The starting design is a nanobody that sits against a helical surface of a DUF4844 domain-containing protein from Pseudoalteromonas. All three of its CDR loops touch the target, with help from the framework. Every structure and outcome here is a computational prediction, and none comes from an assay.

Target sequence: MYDPLEDIIDQKLDVSDETVRSLISLSKGDLFSDLPGEIPGEKEMLIEHFQTVIDAIIQGIVANPSKLWVFTIIQTALIEIDGEDTETKEHFGDHIEMIMDVLSIESSDGLLGHYL

Starting nanobody: QVQLQESGGGLVQAGGSLRLSCAASGSISNFNFQDWDRQAPGKQRELVATILQNGGAVYADSVKGRFTISRDNAKNTVYLQMNSLKPEDTAVYYCNAYKRPPGGPNKEYWGQGTQVTVSS

Computed backbone of the complex, before any changes:
């Protein structure tokens, strides 16, 4: 079975205390605030998946400063939302890109495009 | 509902040490992270140190190497050991805890603060 993680070009990440502080700040933000809120439970579902991802990254990034490791974590949430509509996926992807920005990851090497 | 209470602040001479405590009224083992923040007069509140659920610690650049955050889950208490204190460390120090219940909103708990005054 094809696993898009196999296409990830691994990269050692430069992880500092500032990096981790920035991830913590992102995790405290008003997540998915731009969703219309018309579908009951949708925002809460996205928040839960995102929190699972960013909390796992915050806990482990110092020990695992690897692009591949980060996307292994992210993939778990991408699988869970794969059945959602296009707008929902776009909002989730935007928030994942905020994590990528904090970590200075420029490309998901097709991982986000595969699921979103 | 968790309540947080700081203690251990006081007046100390530059170069001295203090140990702050943040006692929680309930279990702290499931908090995503716990912080010490400080606010000096006329300044914005700033993050000083964070302890993660797995025990990892993160520090502001201004205190790294001088301050140590630690946790005792059995006593539901987080500590901030402050060594080599400088007058610039004078502030009210607050502890904070951050918890994410499944399916619910994020919860943030703050203590009342403890004054640390470092004299030259």
């Amino acid at each position: 079975m094809y696993d898009p993680l196999e296409d990830i070009i691994d990269q050692k990440l430069d992880v500092s205390d500032e990096t981790v502080r920035s991830l913590i700040s992102l995790s405290k933000g008003d997540l998915f605030s731009d969703l219309p809120g018309e579908i009951p439970g949708e925002k809460e579902m996205l928040i839960e998946h995102f929190q699972t991802v960013i909390d796992a990254i915050i806990q482990g990034i110092v020990a695992n400063p690897s692009k591949l490791w980060v996307f292994t974590i992210i993939q778990t949430a991408l699988i869970e939302i794969d059945g959602e509509d296009t707008e929902t996926k776009e909002h989730f992807g935007d928030h994942i890109e905020m994590i990528m920005d904090v970590l200075s990851i420029e490309s998901s090497d097709g991982l986000l495009g595969h699921y979103l | 509902q968790v309540q947080l209470q700081e203690s251990g602040g006081g007046l100390v001479q530059a170069g001295g040490s203090l140990r702050l405590s943040c006692a929680a009224s309930g279990s702290i083992s499931n908090f995503n992270f716990q912080d010490w923040d400080r606010q000096a007069p006329g300044k914005q509140r700033e993050l000083v140190a964070t302890i993660l659920q797995n025990g990892g610690a993160v520090y502001a650049d201004s205190v790294k190497g001088r301050f140590t955050i630690s946790r005792d889950n059995a006593k539901n208490t987080v500590y901030l050991q402050m060594n080599s204190l400088k007058p610039e460390d004078t502030a009210v120090y607050y502890c904070n805890a951050y918890k994410r219940p499944p399916g619910g909103p994020n919860k943030e708990y703050w203590g009342q603060g403890t004054q640390v005054t470092v004299s030259s």

Numbering runs sequentially along each chain, not by an antibody scheme. CDR1 meets target I24, K28 and D55, while CDR2 stretches from target D17 and R21 to I58 and Q59. CDR3 lies against target S27, K28, Q51 and D55. Each variant changes the running best, which at first is this starting design.

## Variant 1

Problem: Binder R100 hydrogen-bonds to target S27, rests against S27 and Q51, and forms a salt bridge with D55. What happens with R to Y at position 100?

Solution: The change is predicted to be tolerated, and the running best stays. Y100 keeps only the packing on target Q51, while the backbone of binder G103 gains a hydrogen bond to target E48. The arginine's salt bridge appears dispensable.

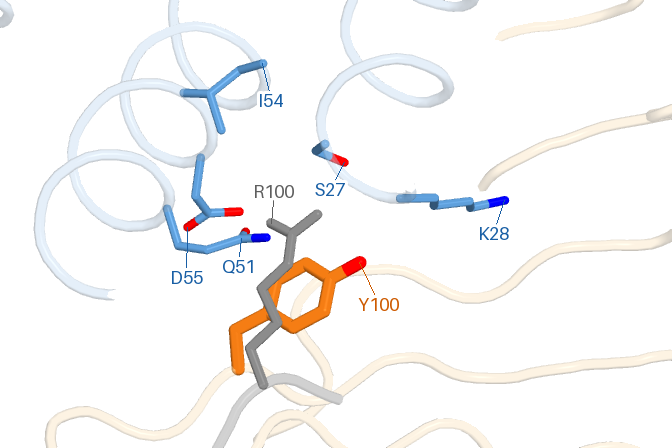
R to Y at position 100 near target S27, Q51 and D55, with the old side chain gray, the new one orange and target residues blue. Dashes in these pictures mark polar contacts in a single prediction; the description keeps to bonds found in a majority of the models.

## Variant 2

Problem: In CDR2, L52 lies against target I58 and Q59. Does the shortening from L to V at position 52 matter?

Solution: Predicted affinity is about the same, so leucine stays. V52 still reaches target I58, though no longer Q59, which suggests that the hydrophobic contact with I58 is the more useful one.

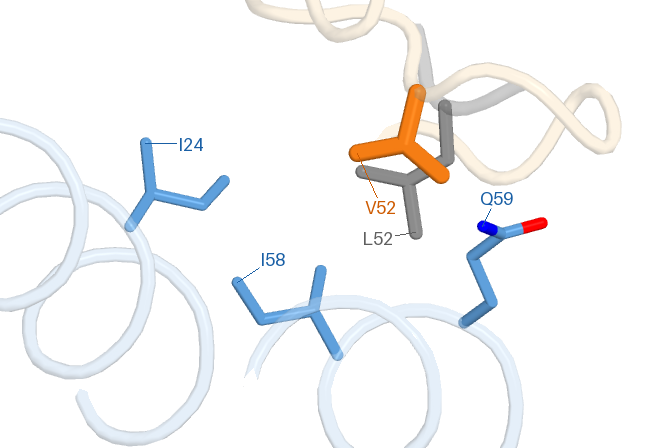
L to V at position 52, beside target I24, I58 and Q59.

## Variant 3

Problem: N96 in CDR3 has no lasting contact with the target. What does adding a negative charge, N to E at position 96, do?

Solution: The predicted effect is neutral, and the change is not kept. E96 forms a salt bridge with target K28, but that lysine already pairs with binder D35, so another acidic partner may add little.

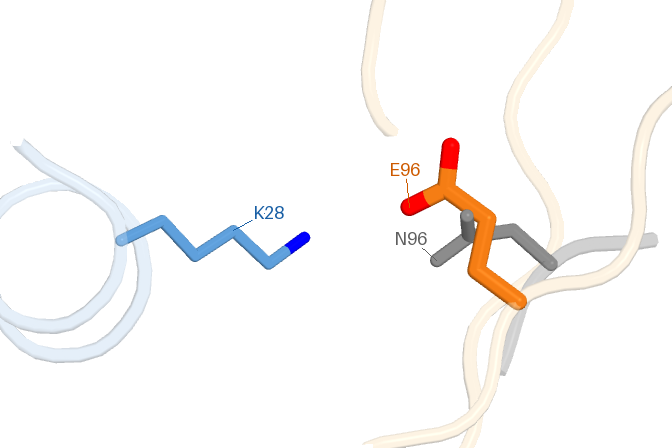
N to E at position 96, with target K28.

## Variant 4

Problem: Binder L52 touches target I58 and Q59, and Y98 in CDR3 leans on target K28. How do L to N at position 52 and Y to T at position 98 fare together?

Solution: The pair is predicted to be severely damaging and is dropped. The model cannot place the nanobody reliably, so there are no new contacts to interpret. Both changes remove nonpolar surface, a plausible cause, but neither can be blamed alone.

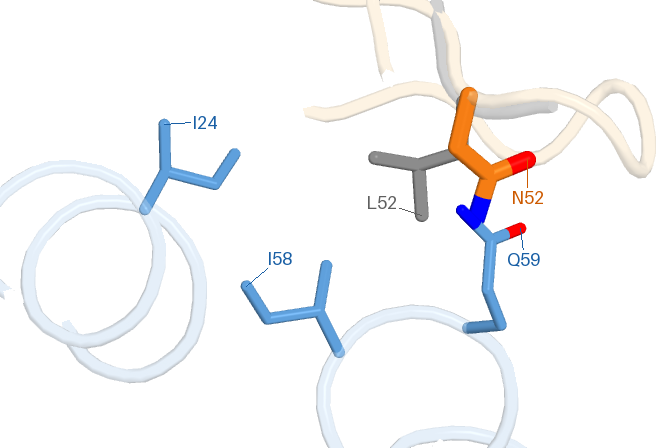
L to N at position 52 near target I24, I58 and Q59, with the variant laid onto the earlier design's pose.

## Variant 5

Problem: N32 in CDR1 hydrogen-bonds to target D55, while N54 in CDR2 rests on target Q59 and hydrogen-bonds with it. What follows from N to K at position 32 plus N to G at position 54?

Solution: Predicted affinity is lower, and the running best stands. K32 lies against target D55 and bonds to Q59 through its backbone, but G54 only grazes Q59, and binder R100 lets go of target S27. The weakened hold on Q59 may be responsible, though this variant does not separate the changes.

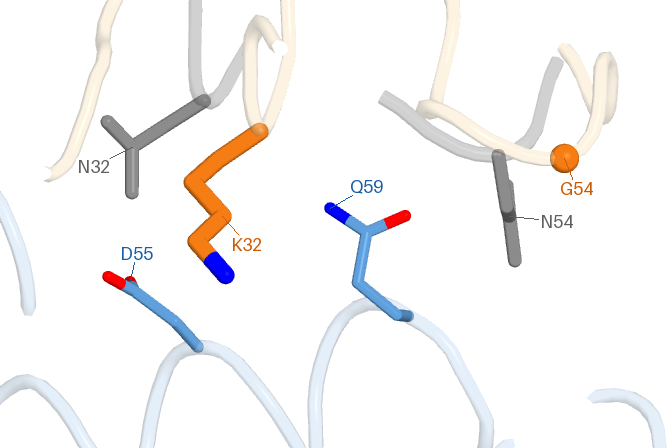
N to K at position 32 and N to G at position 54, with target D55 and Q59.

## Variant 6

Problem: Q34 in CDR1 makes no consistent target contact. What is the effect of Q to L at position 34?

Solution: It is predicted to boost binding, and this variant becomes the running best. L34 makes no consistent contact either, and some contacts elsewhere disappear, so the interface does not explain the gain. Leucine might help settle its neighbors, binder F33 and D35.

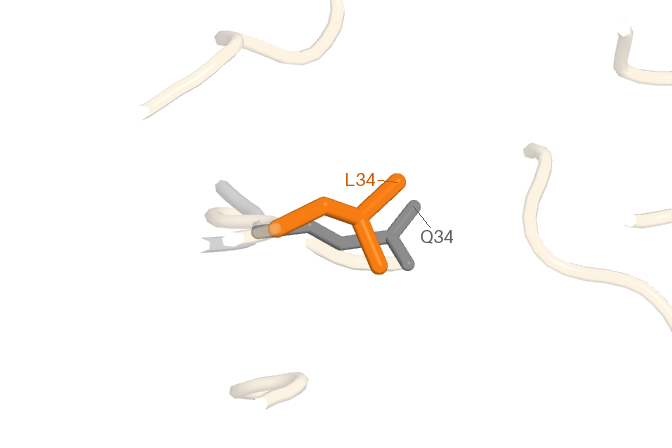
Q to L at position 34, with no target residue close enough to draw.

## Variant 7

Problem: Binder N54 packs and hydrogen-bonds with target Q59, while E108 in CDR3 just brushes target K28. What comes of N to S at position 54 with E to W at position 108?

Solution: By the model, this variant is less likely to bind, and it is set aside. W108 settles against target K28, but S54 has no stable contact, and binder Y59 and D61 lose their bonds to target R21. The added packing may not repay these losses, although each change's share is unknown.

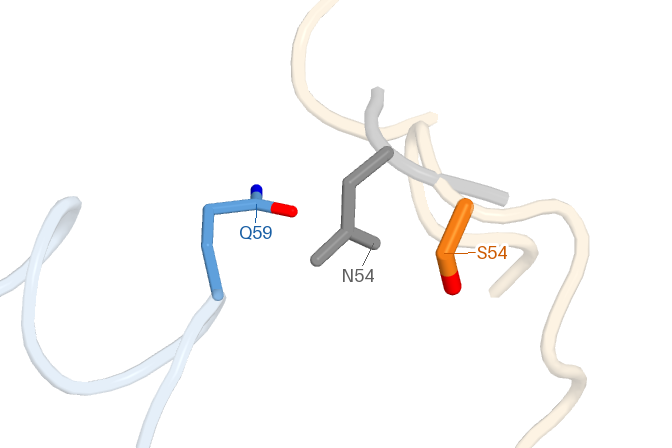
N to S at position 54, with target Q59.

## Variant 8

Problem: Binder N32 still hydrogen-bonds to target D55. How does N to K at position 32 do on its own?

Solution: The change is predicted to be advantageous and joins L34 in the running best. K32 packs against target D55, forms a salt bridge with it and hydrogen-bonds to Q51, while binder R100 gives up its own bridge to D55. A longer, flexible polar side chain may suit this site. The result also casts suspicion on G54 in variant 5, although that design lacks L34.

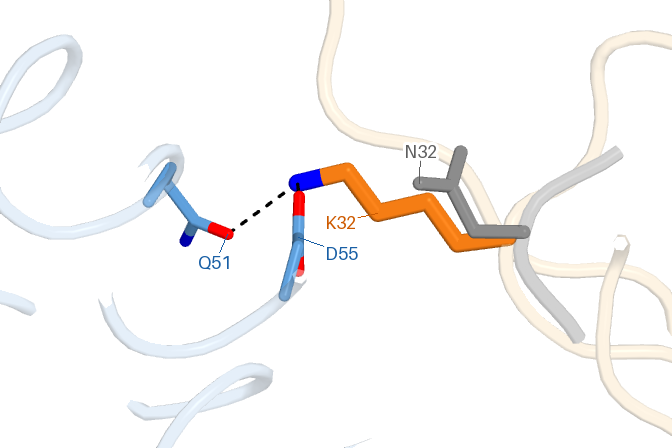
N to K at position 32, beside target Q51 and D55.

## Variant 9

Problem: F33 in CDR1 nestles against target I24, K28 and I58. What does adding a hydroxyl, F to Y at position 33, bring?

Solution: Predicted binding is essentially unchanged, so phenylalanine remains. Y33 keeps the same packing and adds a hydrogen bond to target S27. That bond may only repay the cost of taking the hydroxyl out of water.

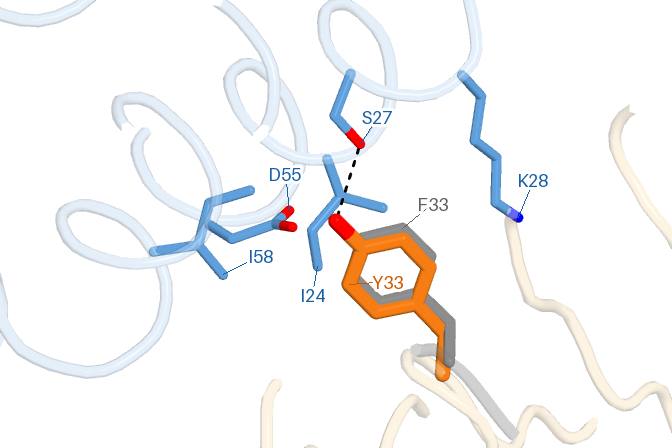
F to Y at position 33, among target I24, S27, K28 and I58.

## Variant 10

Problem: Binder N54 sits against target Q59 and hydrogen-bonds to its backbone. How does the design respond to N to E at position 54?

Solution: Predicted affinity is far lower, and the change is discarded. E54 still touches target Q59, but the hydrogen bond is gone. Asparagine can donate a hydrogen bond to a backbone carbonyl, whereas charged glutamate cannot, and its charge may also be unwelcome near target D55.

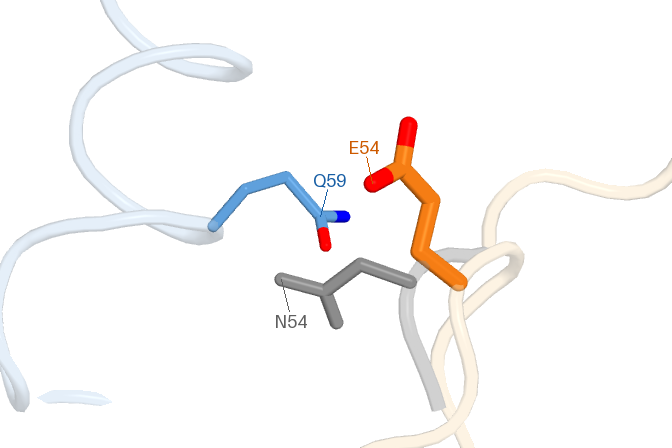
N to E at position 54, next to target Q59.

## Variant 11

Problem: A57 in CDR2 scarcely reaches target D17. Binder R100 now lies on target I47 and Q51 and bonds to the backbone of G29. What do A to T at position 57 and R to K at position 100 do together?

Solution: The predicted effect is negative, so neither is kept. T57 finds no steady partner, K100 forms a salt bridge with target E48, and binder K32 loses its bond to target Q51. Losing the arginine's packing could be the cost, but the threonine may contribute too.

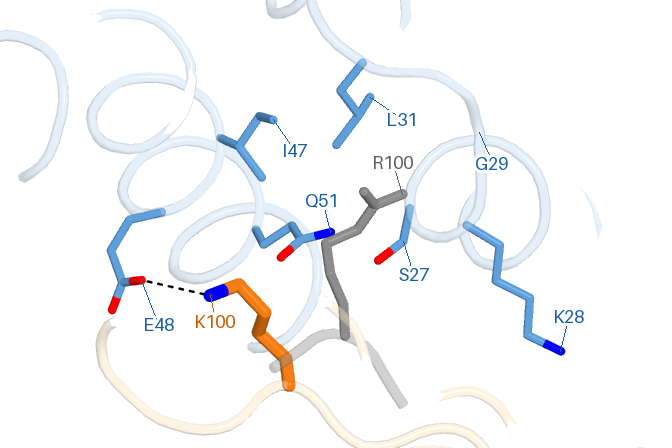
R to K at position 100, near target G29, I47, E48 and Q51.

## Variant 12

Problem: The ring of binder F33 spans target I24, K28 and I58. What happens with another hydrophobic residue, F to L at position 33?

Solution: The change is predicted to diminish binding sharply and is rejected. L33 reaches only target I24, and binder K32 loses its bonds to target Q51 and D55. Since tyrosine is tolerated, the site seems to need the breadth of an aromatic ring.

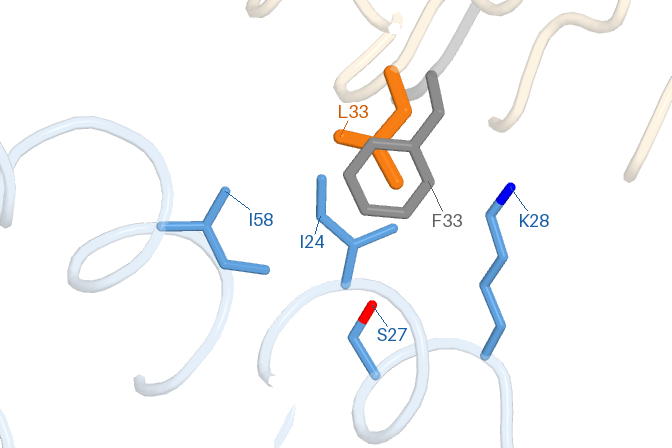
F to L at position 33, with target I24, S27, K28 and I58.

## Variant 13

Problem: Binder F33 covers target I24, K28 and I58, and binder N54 touches target Q59 and bonds to its backbone. What if F to L at position 33 comes with N to Y at position 54?

Solution: The model makes this variant far less likely to bind, and the running best holds. L33 again touches only target I24, and Y54 hardly meets Q59. The leucine alone could account for the drop, and a ring at position 54 evidently offers no rescue.

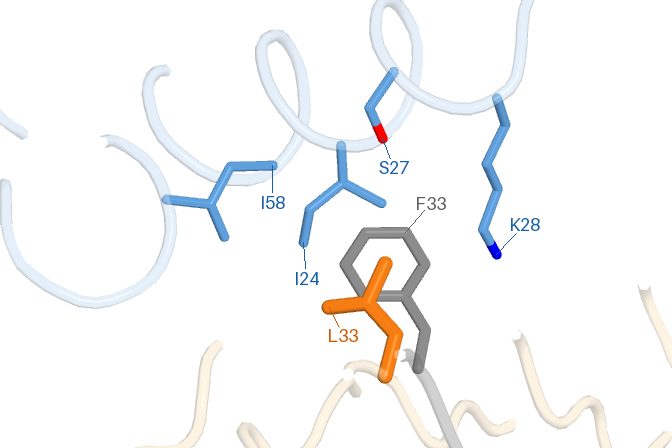
F to L at position 33 in the paired variant, near target I24, K28 and I58.

## Variant 14

Problem: V58 in CDR2 rests on target D17, V20 and R21. How does the larger side chain of V to L at position 58 fare?

Solution: It is predicted to be tolerated without a gain, so valine stays. L58 touches the same target residues, suggesting that this patch has room for extra bulk but does not reward it.

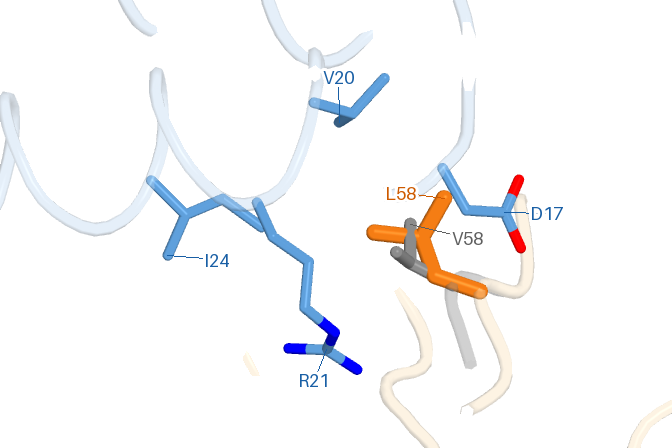
V to L at position 58, against target D17, V20, R21 and I24.

## Variant 15

Problem: Binder R100 contacts target I47, Q51 and the backbone of G29. What does R to K at position 100 do alone?

Solution: It is predicted to be damaging, and arginine is retained. K100 touches only target Q51, and binder K32 again loses its bond to that residue. Positive charge appears insufficient. Given that tyrosine is tolerated in the starting design, a large side chain with a flat end may matter more.

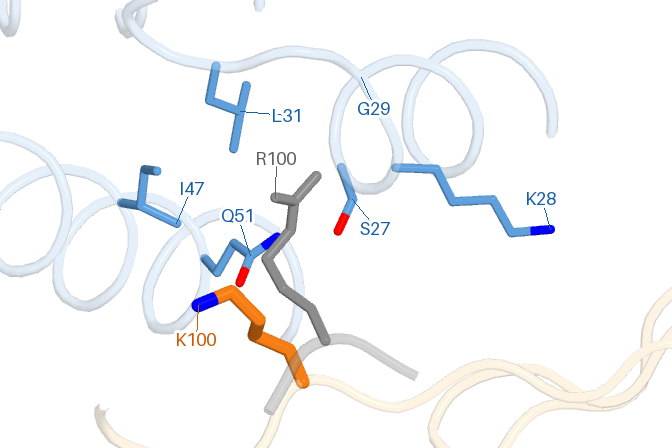
R to K at position 100, beside target G29, I47 and Q51.

## Variant 16

Problem: Binder K32 hydrogen-bonds to target Q51 and lies against D55 in a salt bridge. What follows when K to Q at position 32 removes the charge?

Solution: Predicted affinity stays about level, and lysine keeps its place. Q32 only skims target D55, so the contacts do not explain why it does as well. The salt bridge is probably not the whole reason for lysine's advantage over asparagine.

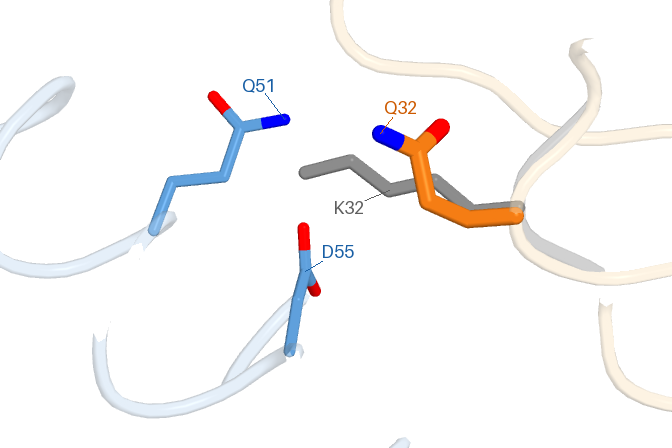
K to Q at position 32, with target Q51 and D55.

## Variant 17

Problem: In CDR3, Y98 leans on target K28, and P101 has no regular target contact. What results from Y to W at position 98 with P to S at position 101?

Solution: Predicted affinity is higher, and both changes enter the running best. W98 lies on target K28, while S101 just brushes E48. Binder K32 and F33 gain contacts with target S27, and binder R100 bonds to the backbone of target E48. A broader ring, a loop freed from proline, or both may be responsible.

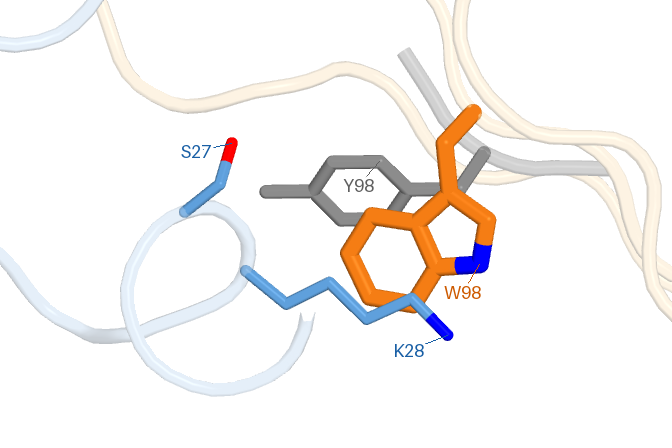
Y to W at position 98, next to target S27 and K28.

## Variant 18

Problem: Binder K32 now hydrogen-bonds to target S27 and Q51, besides packing and pairing with D55. How does K to R at position 32 compare?

Solution: The predicted effect is negative, so lysine stays. R32 keeps the salt bridge and the bond to target S27, but it touches Q51 without bonding and no longer packs against D55. Binder F33 and G103 also lose contacts, hinting that the bulkier group disturbs the surrounding fit.

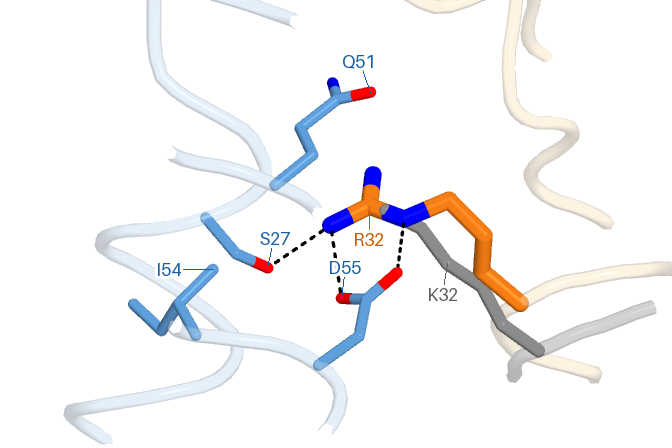
K to R at position 32, among target S27, Q51 and D55.

## The final design and what the target wants

The best design overall is variant 17, with predicted binding far above that of the start and a confidently modelled interface. It carries N to K at position 32, Q to L at position 34, Y to W at position 98 and P to S at position 101.

Final nanobody: QVQLQESGGGLVQAGGSLRLSCAASGSISNFKFLDWDRQAPGKQRELVATILQNGGAVYADSVKGRFTISRDNAKNTVYLQMNSLKPEDTAVYYCNAWKRSPGGPNKEYWGQGTQVTVSS

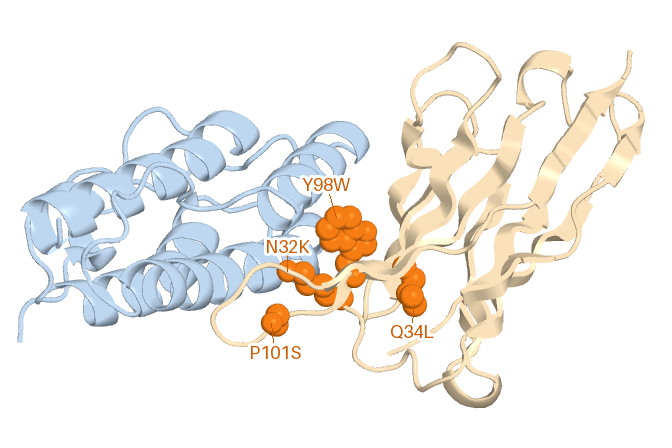
The final complex, with the target pale blue, the binder pale orange and the side chains that differ from the start as orange spheres.

The predictions favor a hydrophobic center over target I24 and I58, with an aromatic ring at binder position 33 and leucine or valine at 52. Beside it, they favor N54 bonding to the backbone of target Q59, and lysine or glutamine at position 32 near target D55. Target K28 takes a salt bridge from binder D35 and a ring at position 98, best as tryptophan together with S101. Binder R100 ends up against target E48, Q51 and T52, and leucine is favored at binder position 34 despite having no steady contact.

At the other end of the site, valine or leucine at binder position 58 covers target D17, V20 and R21. Binder L47, D61, K64 and the backbone of Y59 support that patch, though no variant tests them.

The predictions argue against leucine at position 33, arginine at 32, lysine at 100, and small polar residues at 52 and 98 together. Every variant that replaces N54 also fares worse, although only glutamate is tried alone. An extra salt bridge or hydrogen bond does not by itself raise predicted affinity, so side-chain shape and fit appear to be better guides here than charge alone.